Substitutions in a minibinder against a Hydrogenophaga phosphoribosyltransferase domain-containing protein

The binder covered an exposed strand, the adjoining loops and nearby helices of its target, a phosphoribosyltransferase domain-containing protein from Hydrogenophaga. All structures and binding changes came from computational modelling, not from measurement.

Target sequence: MGVLTALLHRIPGLPSICQVCGSWPAAPICPACCQRHAPPLGRCQRCARPLPDDAALCGECLTATGSSPVQRCLTAVDYRFPWDGLIGRFKFRNEPGWAGPLGDLMVQSASRQDFLAPDMLLVPVPVTPARLAERGYNQAWELCRVIGRRTGLQTMAEALVRLGDTSDQHRLTRAQRLVNLRGAFVVHPLVVSRLAEKRVVLVDDVRTTGATLHHAGLALRHAGAIEVRALVLARTPQAAQDGETGR

Starting binder sequence: MKKLTITLELFLGENEAVLKMKTSDGSFMAIAAELDEPSSQLSEEDKKGVAAKMAKQMLEYLES

Binder residues run from 1 to 64, and all higher numbers belong to the target. The binder's third strand paired with the target backbone at Phe185 and Val187, and its first two strands faced the helix bearing His214 and His222. Its loop and helix covered Arg174 to Leu181, with the helix reaching on to Val161. Each variant was made from the working design, the best so far, and only improvements were carried forward.

(1) Introducing Ala32Gly/Ala33Met was predicted to lower binding sharply. Ala32 had paired with Phe185 and rested against Ala219, while Ala33 had only grazed the target. The variant could not be placed reliably. Glycine may have loosened the pairing strand, or methionine crowded it.

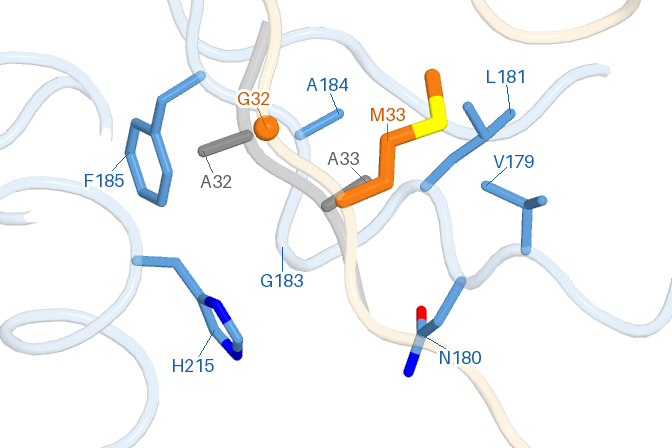
Ala32Gly/Ala33Met near target Val179, Ala184 and Phe185, with old side chains in gray, new ones in orange and target residues in blue. Throughout, dashed lines are the polar contacts of just the one model drawn; only those that persist from model to model count as bonds in the text.

(2) With Glu16Leu/Ala33Gln, modelled binding dropped steeply. Glu16 had hydrogen-bonded to His214, which a leucine side chain cannot do, and position 33 was again enlarged. No dependable complex emerged, and either change could have been responsible.

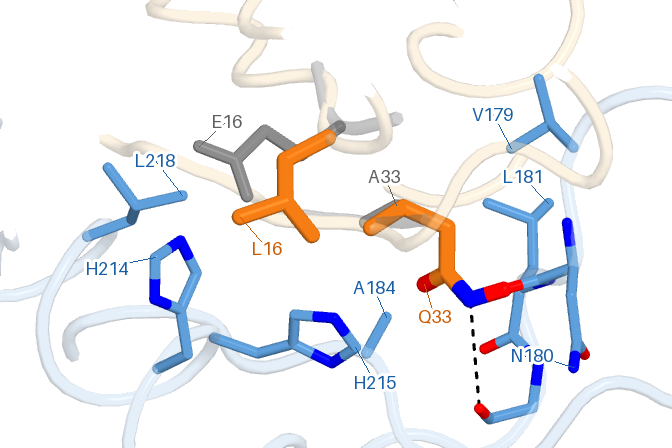
Glu16Leu/Ala33Gln near target Ala184, His214 and Leu218.

(3) Between the working design and the Ile31Met/Lys53Tyr variant, the better predicted binder was the variant, by a wide margin. Met31 kept the contact with Val186 and also reached Leu163. Tyr53 gave up lysine's hydrogen bonds to the Gln176 and Val179 backbone, but still lay against both residues and Leu181, and added Ala175. Broader nonpolar coverage probably helped, although neither substitution was tested alone. This became the working design.

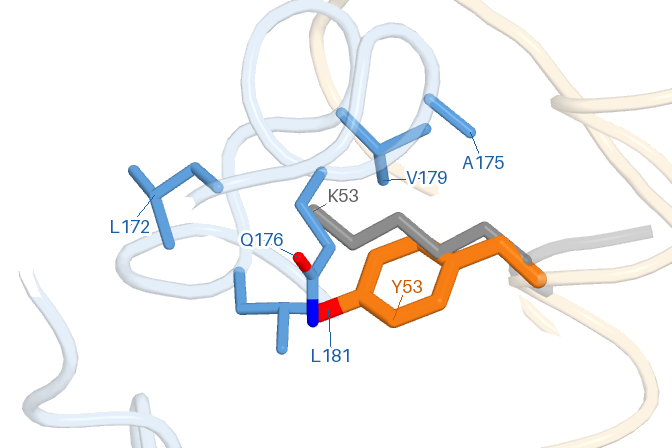
Lys53Tyr near target Ala175, Gln176, Val179 and Leu181.

(4) Glu37Met was predicted to leave binding about the same. This loop position lost its salt bridge to Arg174 but still touched Leu178, suggesting that the charge pair contributed little.

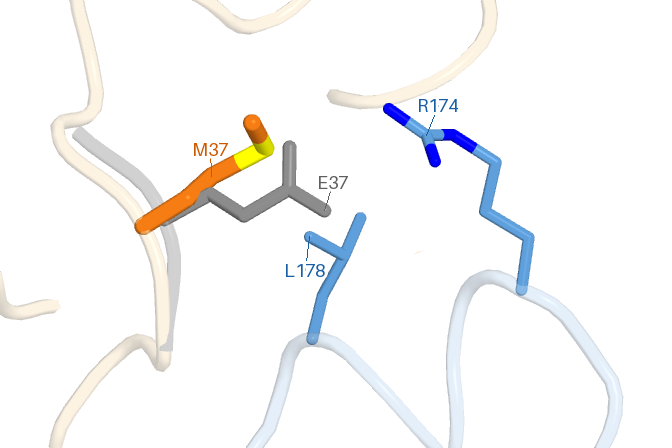
Glu37Met near target Arg174 and Leu178.

(5) When Ala33Met/Leu62Tyr was tried, computed binding fell. Met33 added Val179 to alanine's contact with Ala184, while binder Met54 lost its hold on Val179. Tyr62 met Pro189, as leucine had. The larger residue at 33 may have competed with the binder's own helix for space, but a cost from tyrosine could not be excluded.

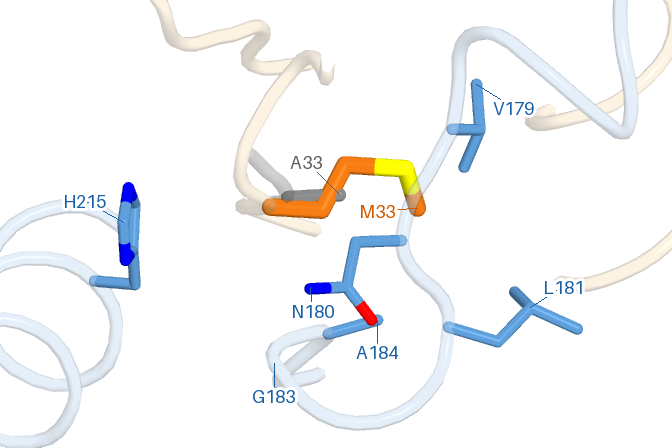
Ala33Met near target Val179 and Ala184.

(6) Of the working design and the Phe11Asn/Met31Arg variant, the model strongly preferred the working design. Phe11 had leaned on His222, and Met31 on Leu163 and Val186. The variant had no reliable bound arrangement, perhaps because polar or charged groups suited these packing sites poorly.

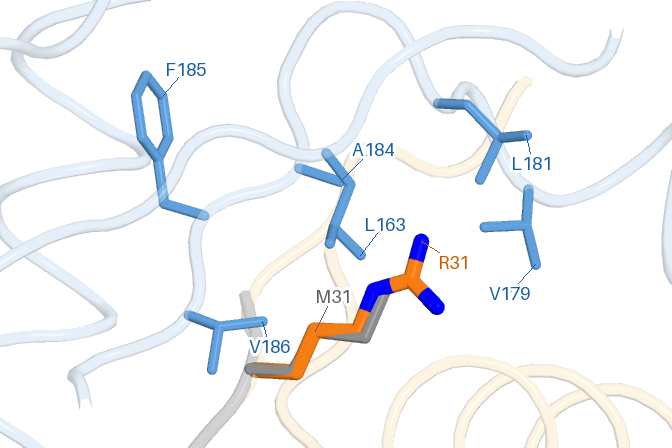
Met31Arg near target Leu163 and Val186.

(7) Introducing Asp46Gly/Met58Arg lowered predicted binding. Gly46 lost aspartate's salt bridge to Arg174 and its contact with Leu178, while Arg58 only brushed Val186 and Pro189. The missing contacts, a more flexible helix or a charge beside nonpolar residues could each have contributed.

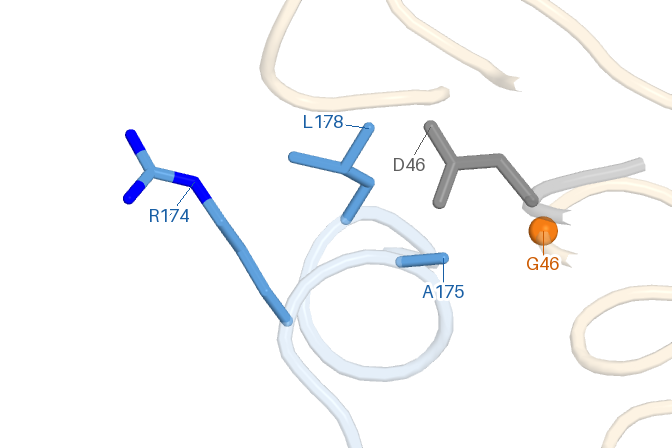
Asp46Gly near target Arg174, Ala175 and Leu178.

(8) With Val18Thr/Glu34Tyr, binding declined in the model. Thr18 kept valine's contact with His222 but not that with Leu218. Tyr34 retained the backbone pairing with Asn180 and the contact with His215, but lost glutamate's additional hydrogen bond to Asn180. Either loss might explain the decline.

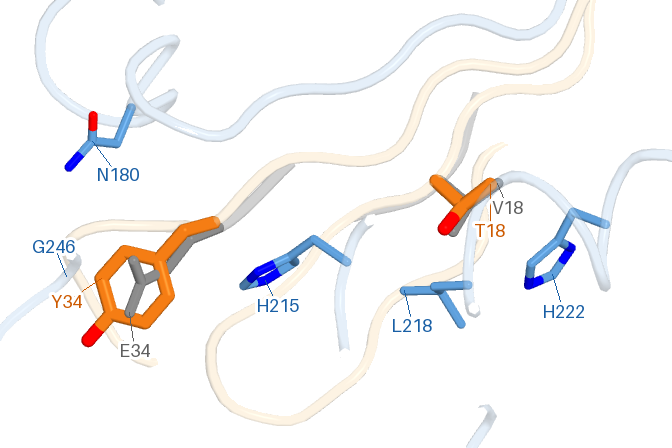
Val18Thr/Glu34Tyr near target Asn180, His215, Leu218 and His222.

(9) Compared with the working design, the Tyr61Val variant was the better predicted binder. Near the end of the binder helix, tyrosine had touched Val161 and His188, whereas valine touched Val161 and Val186. A compact aliphatic side chain apparently fitted this nonpolar patch better. The substitution was carried forward.

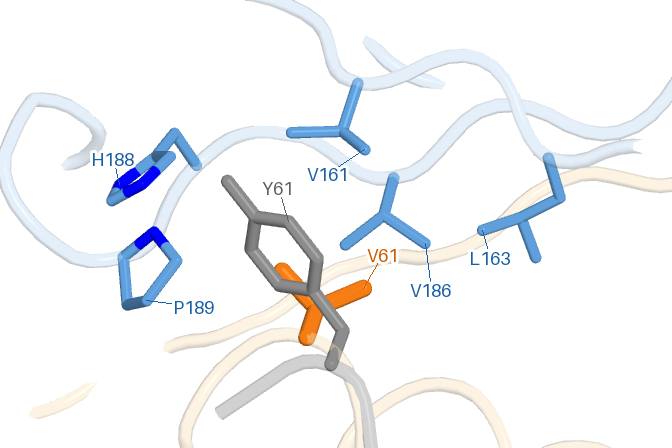
Tyr61Val near target Val161, Val186 and His188.

(10) Phe28Ile left computed binding essentially intact. Phenylalanine had lain against Val192, His222 and Ala223, whereas isoleucine only skimmed Pro189 and Val192. Hydrogen bonds gained elsewhere, from binder Glu16 to His215 and from Lys20 to the His222 backbone, may have offset the lost packing.

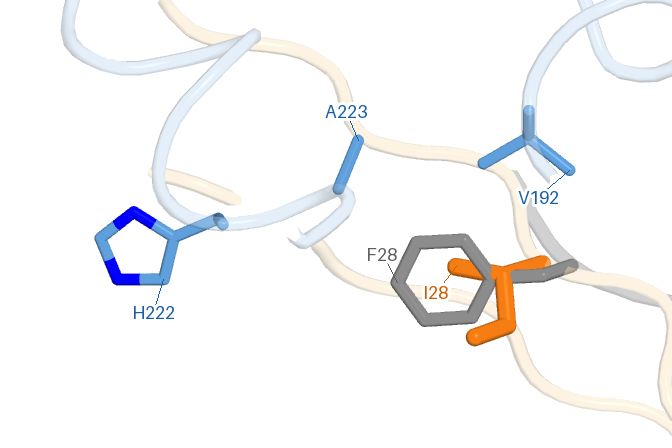
Phe28Ile near target Val192, His222 and Ala223.

(11) When Gln57Lys was tried, modelled binding held steady. This helix position stayed against Leu181 and released Leu163, a contact that seemed dispensable.

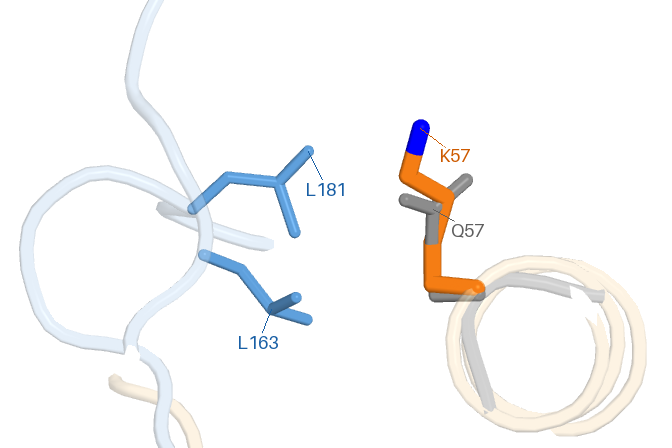
Gln57Lys near target Leu163 and Leu181.

(12) Between the working design and the Ala32Leu variant, the working design was predicted to bind better. Leucine kept the pairing with Phe185 and the contacts with Leu218 and Ala219, and added His215. However, binder Ala30 parted from Ala223, and Ala33 from Ala184, suggesting that the extra bulk pushed neighbouring strand residues away from the target.

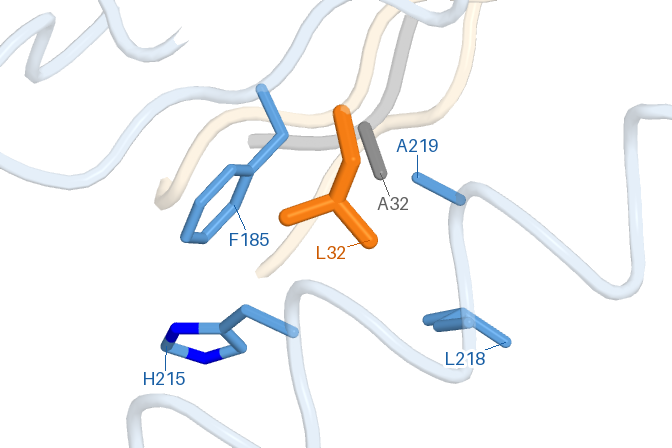
Ala32Leu near target Phe185, His215, Leu218 and Ala219.

(13) Introducing Glu16Asp/Ala30Val raised predicted binding. Asp16 preserved the hydrogen bond to His214 and the contact with Leu218. Val30 kept the backbone pairing with Val187 and extended its packing beyond His222 and Ala223 to Val187 and Ala219. Better filling of this hollow was a plausible cause, though the substitutions were not separated. Both entered the working design.

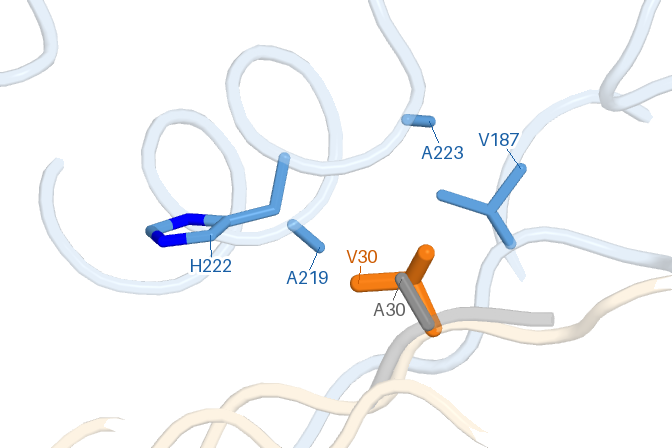
Ala30Val near target Val187, Ala219, His222 and Ala223.

(14) With Glu63Phe, computed binding stayed about level. Neither side chain made a lasting contact with the target from this end of the helix.

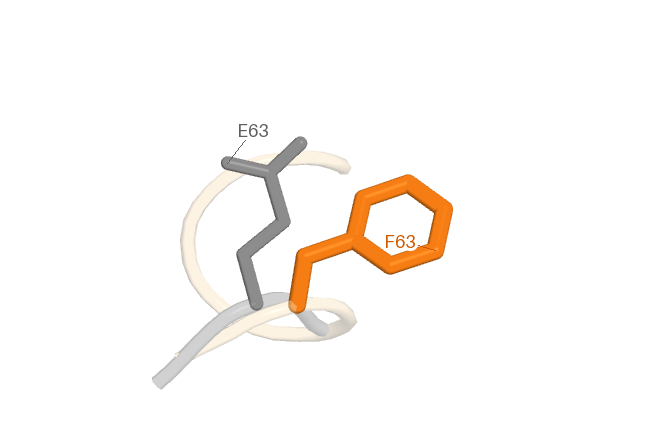
Glu63Phe, with no target residue close enough to be drawn.

(15) Of the working design and the Asp36Tyr variant, neither was clearly the better predicted binder. Tyrosine kept the backbone hydrogen bond with Leu178, settled against Leu178, Val179 and Asn180, and hydrogen-bonded to Asn180, while binder Met54 lost contact with Val179. The contacts did not readily explain the lack of a gain, and the substitution was not kept.

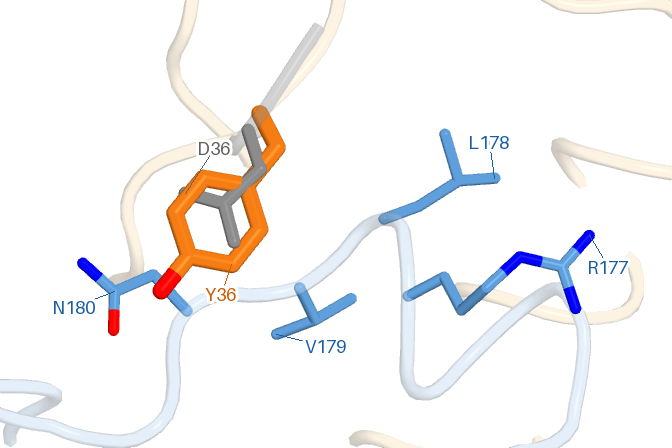
Asp36Tyr near target Leu178, Val179 and Asn180.

The best design overall was variant 13, which differed from the start by Glu16Asp/Ala30Val/Ile31Met/Lys53Tyr/Tyr61Val. It was predicted to bind far better than the starting design, and its interface was modelled with confidence.

Final binder sequence: MKKLTITLELFLGENDAVLKMKTSDGSFMVMAAELDEPSSQLSEEDKKGVAAYMAKQMLEVLES

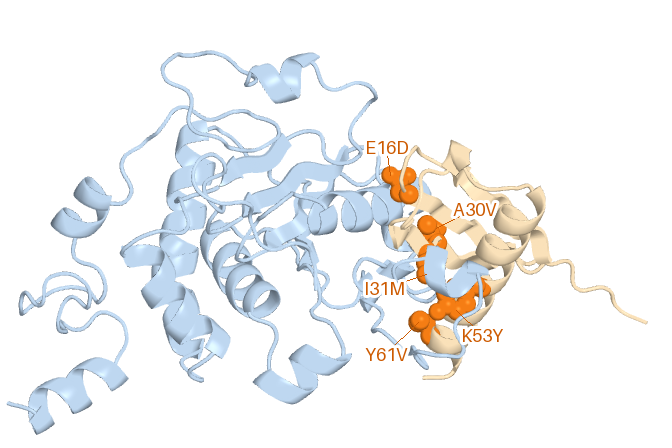
The final complex, with the target in pale blue, the binder in pale orange and side chains that differ from the start as orange spheres.

The predictions favored a binder whose backbone paired with target Val187, Phe185, Asn180 and Leu178 through positions 30, 32, 34 and 36. Around this pairing they favored largely nonpolar side chains matched in size to their sites: valine at 30, methionine at 31, alanine at 32 and 33, tyrosine at 53 over Ala175 to Leu181, and valine at 61 against Val161 and Val186. The best design also held Phe11 and Val18 against His222, Glu34 beside His215, and acidic residues at 16 and 46 facing His214 and Arg174. Of these preferences, only those at 32 and 61 rested on single substitutions. Positions 28, 36, 37, 57 and 63 tolerated the replacements tried.

The predictions argued against bulk at 32 and, on the less direct evidence of paired substitutions, against larger residues at 33 or 34, glycine at 32 or 46, leucine at 16, and polar or charged replacements at 11, 18, 31 and 58.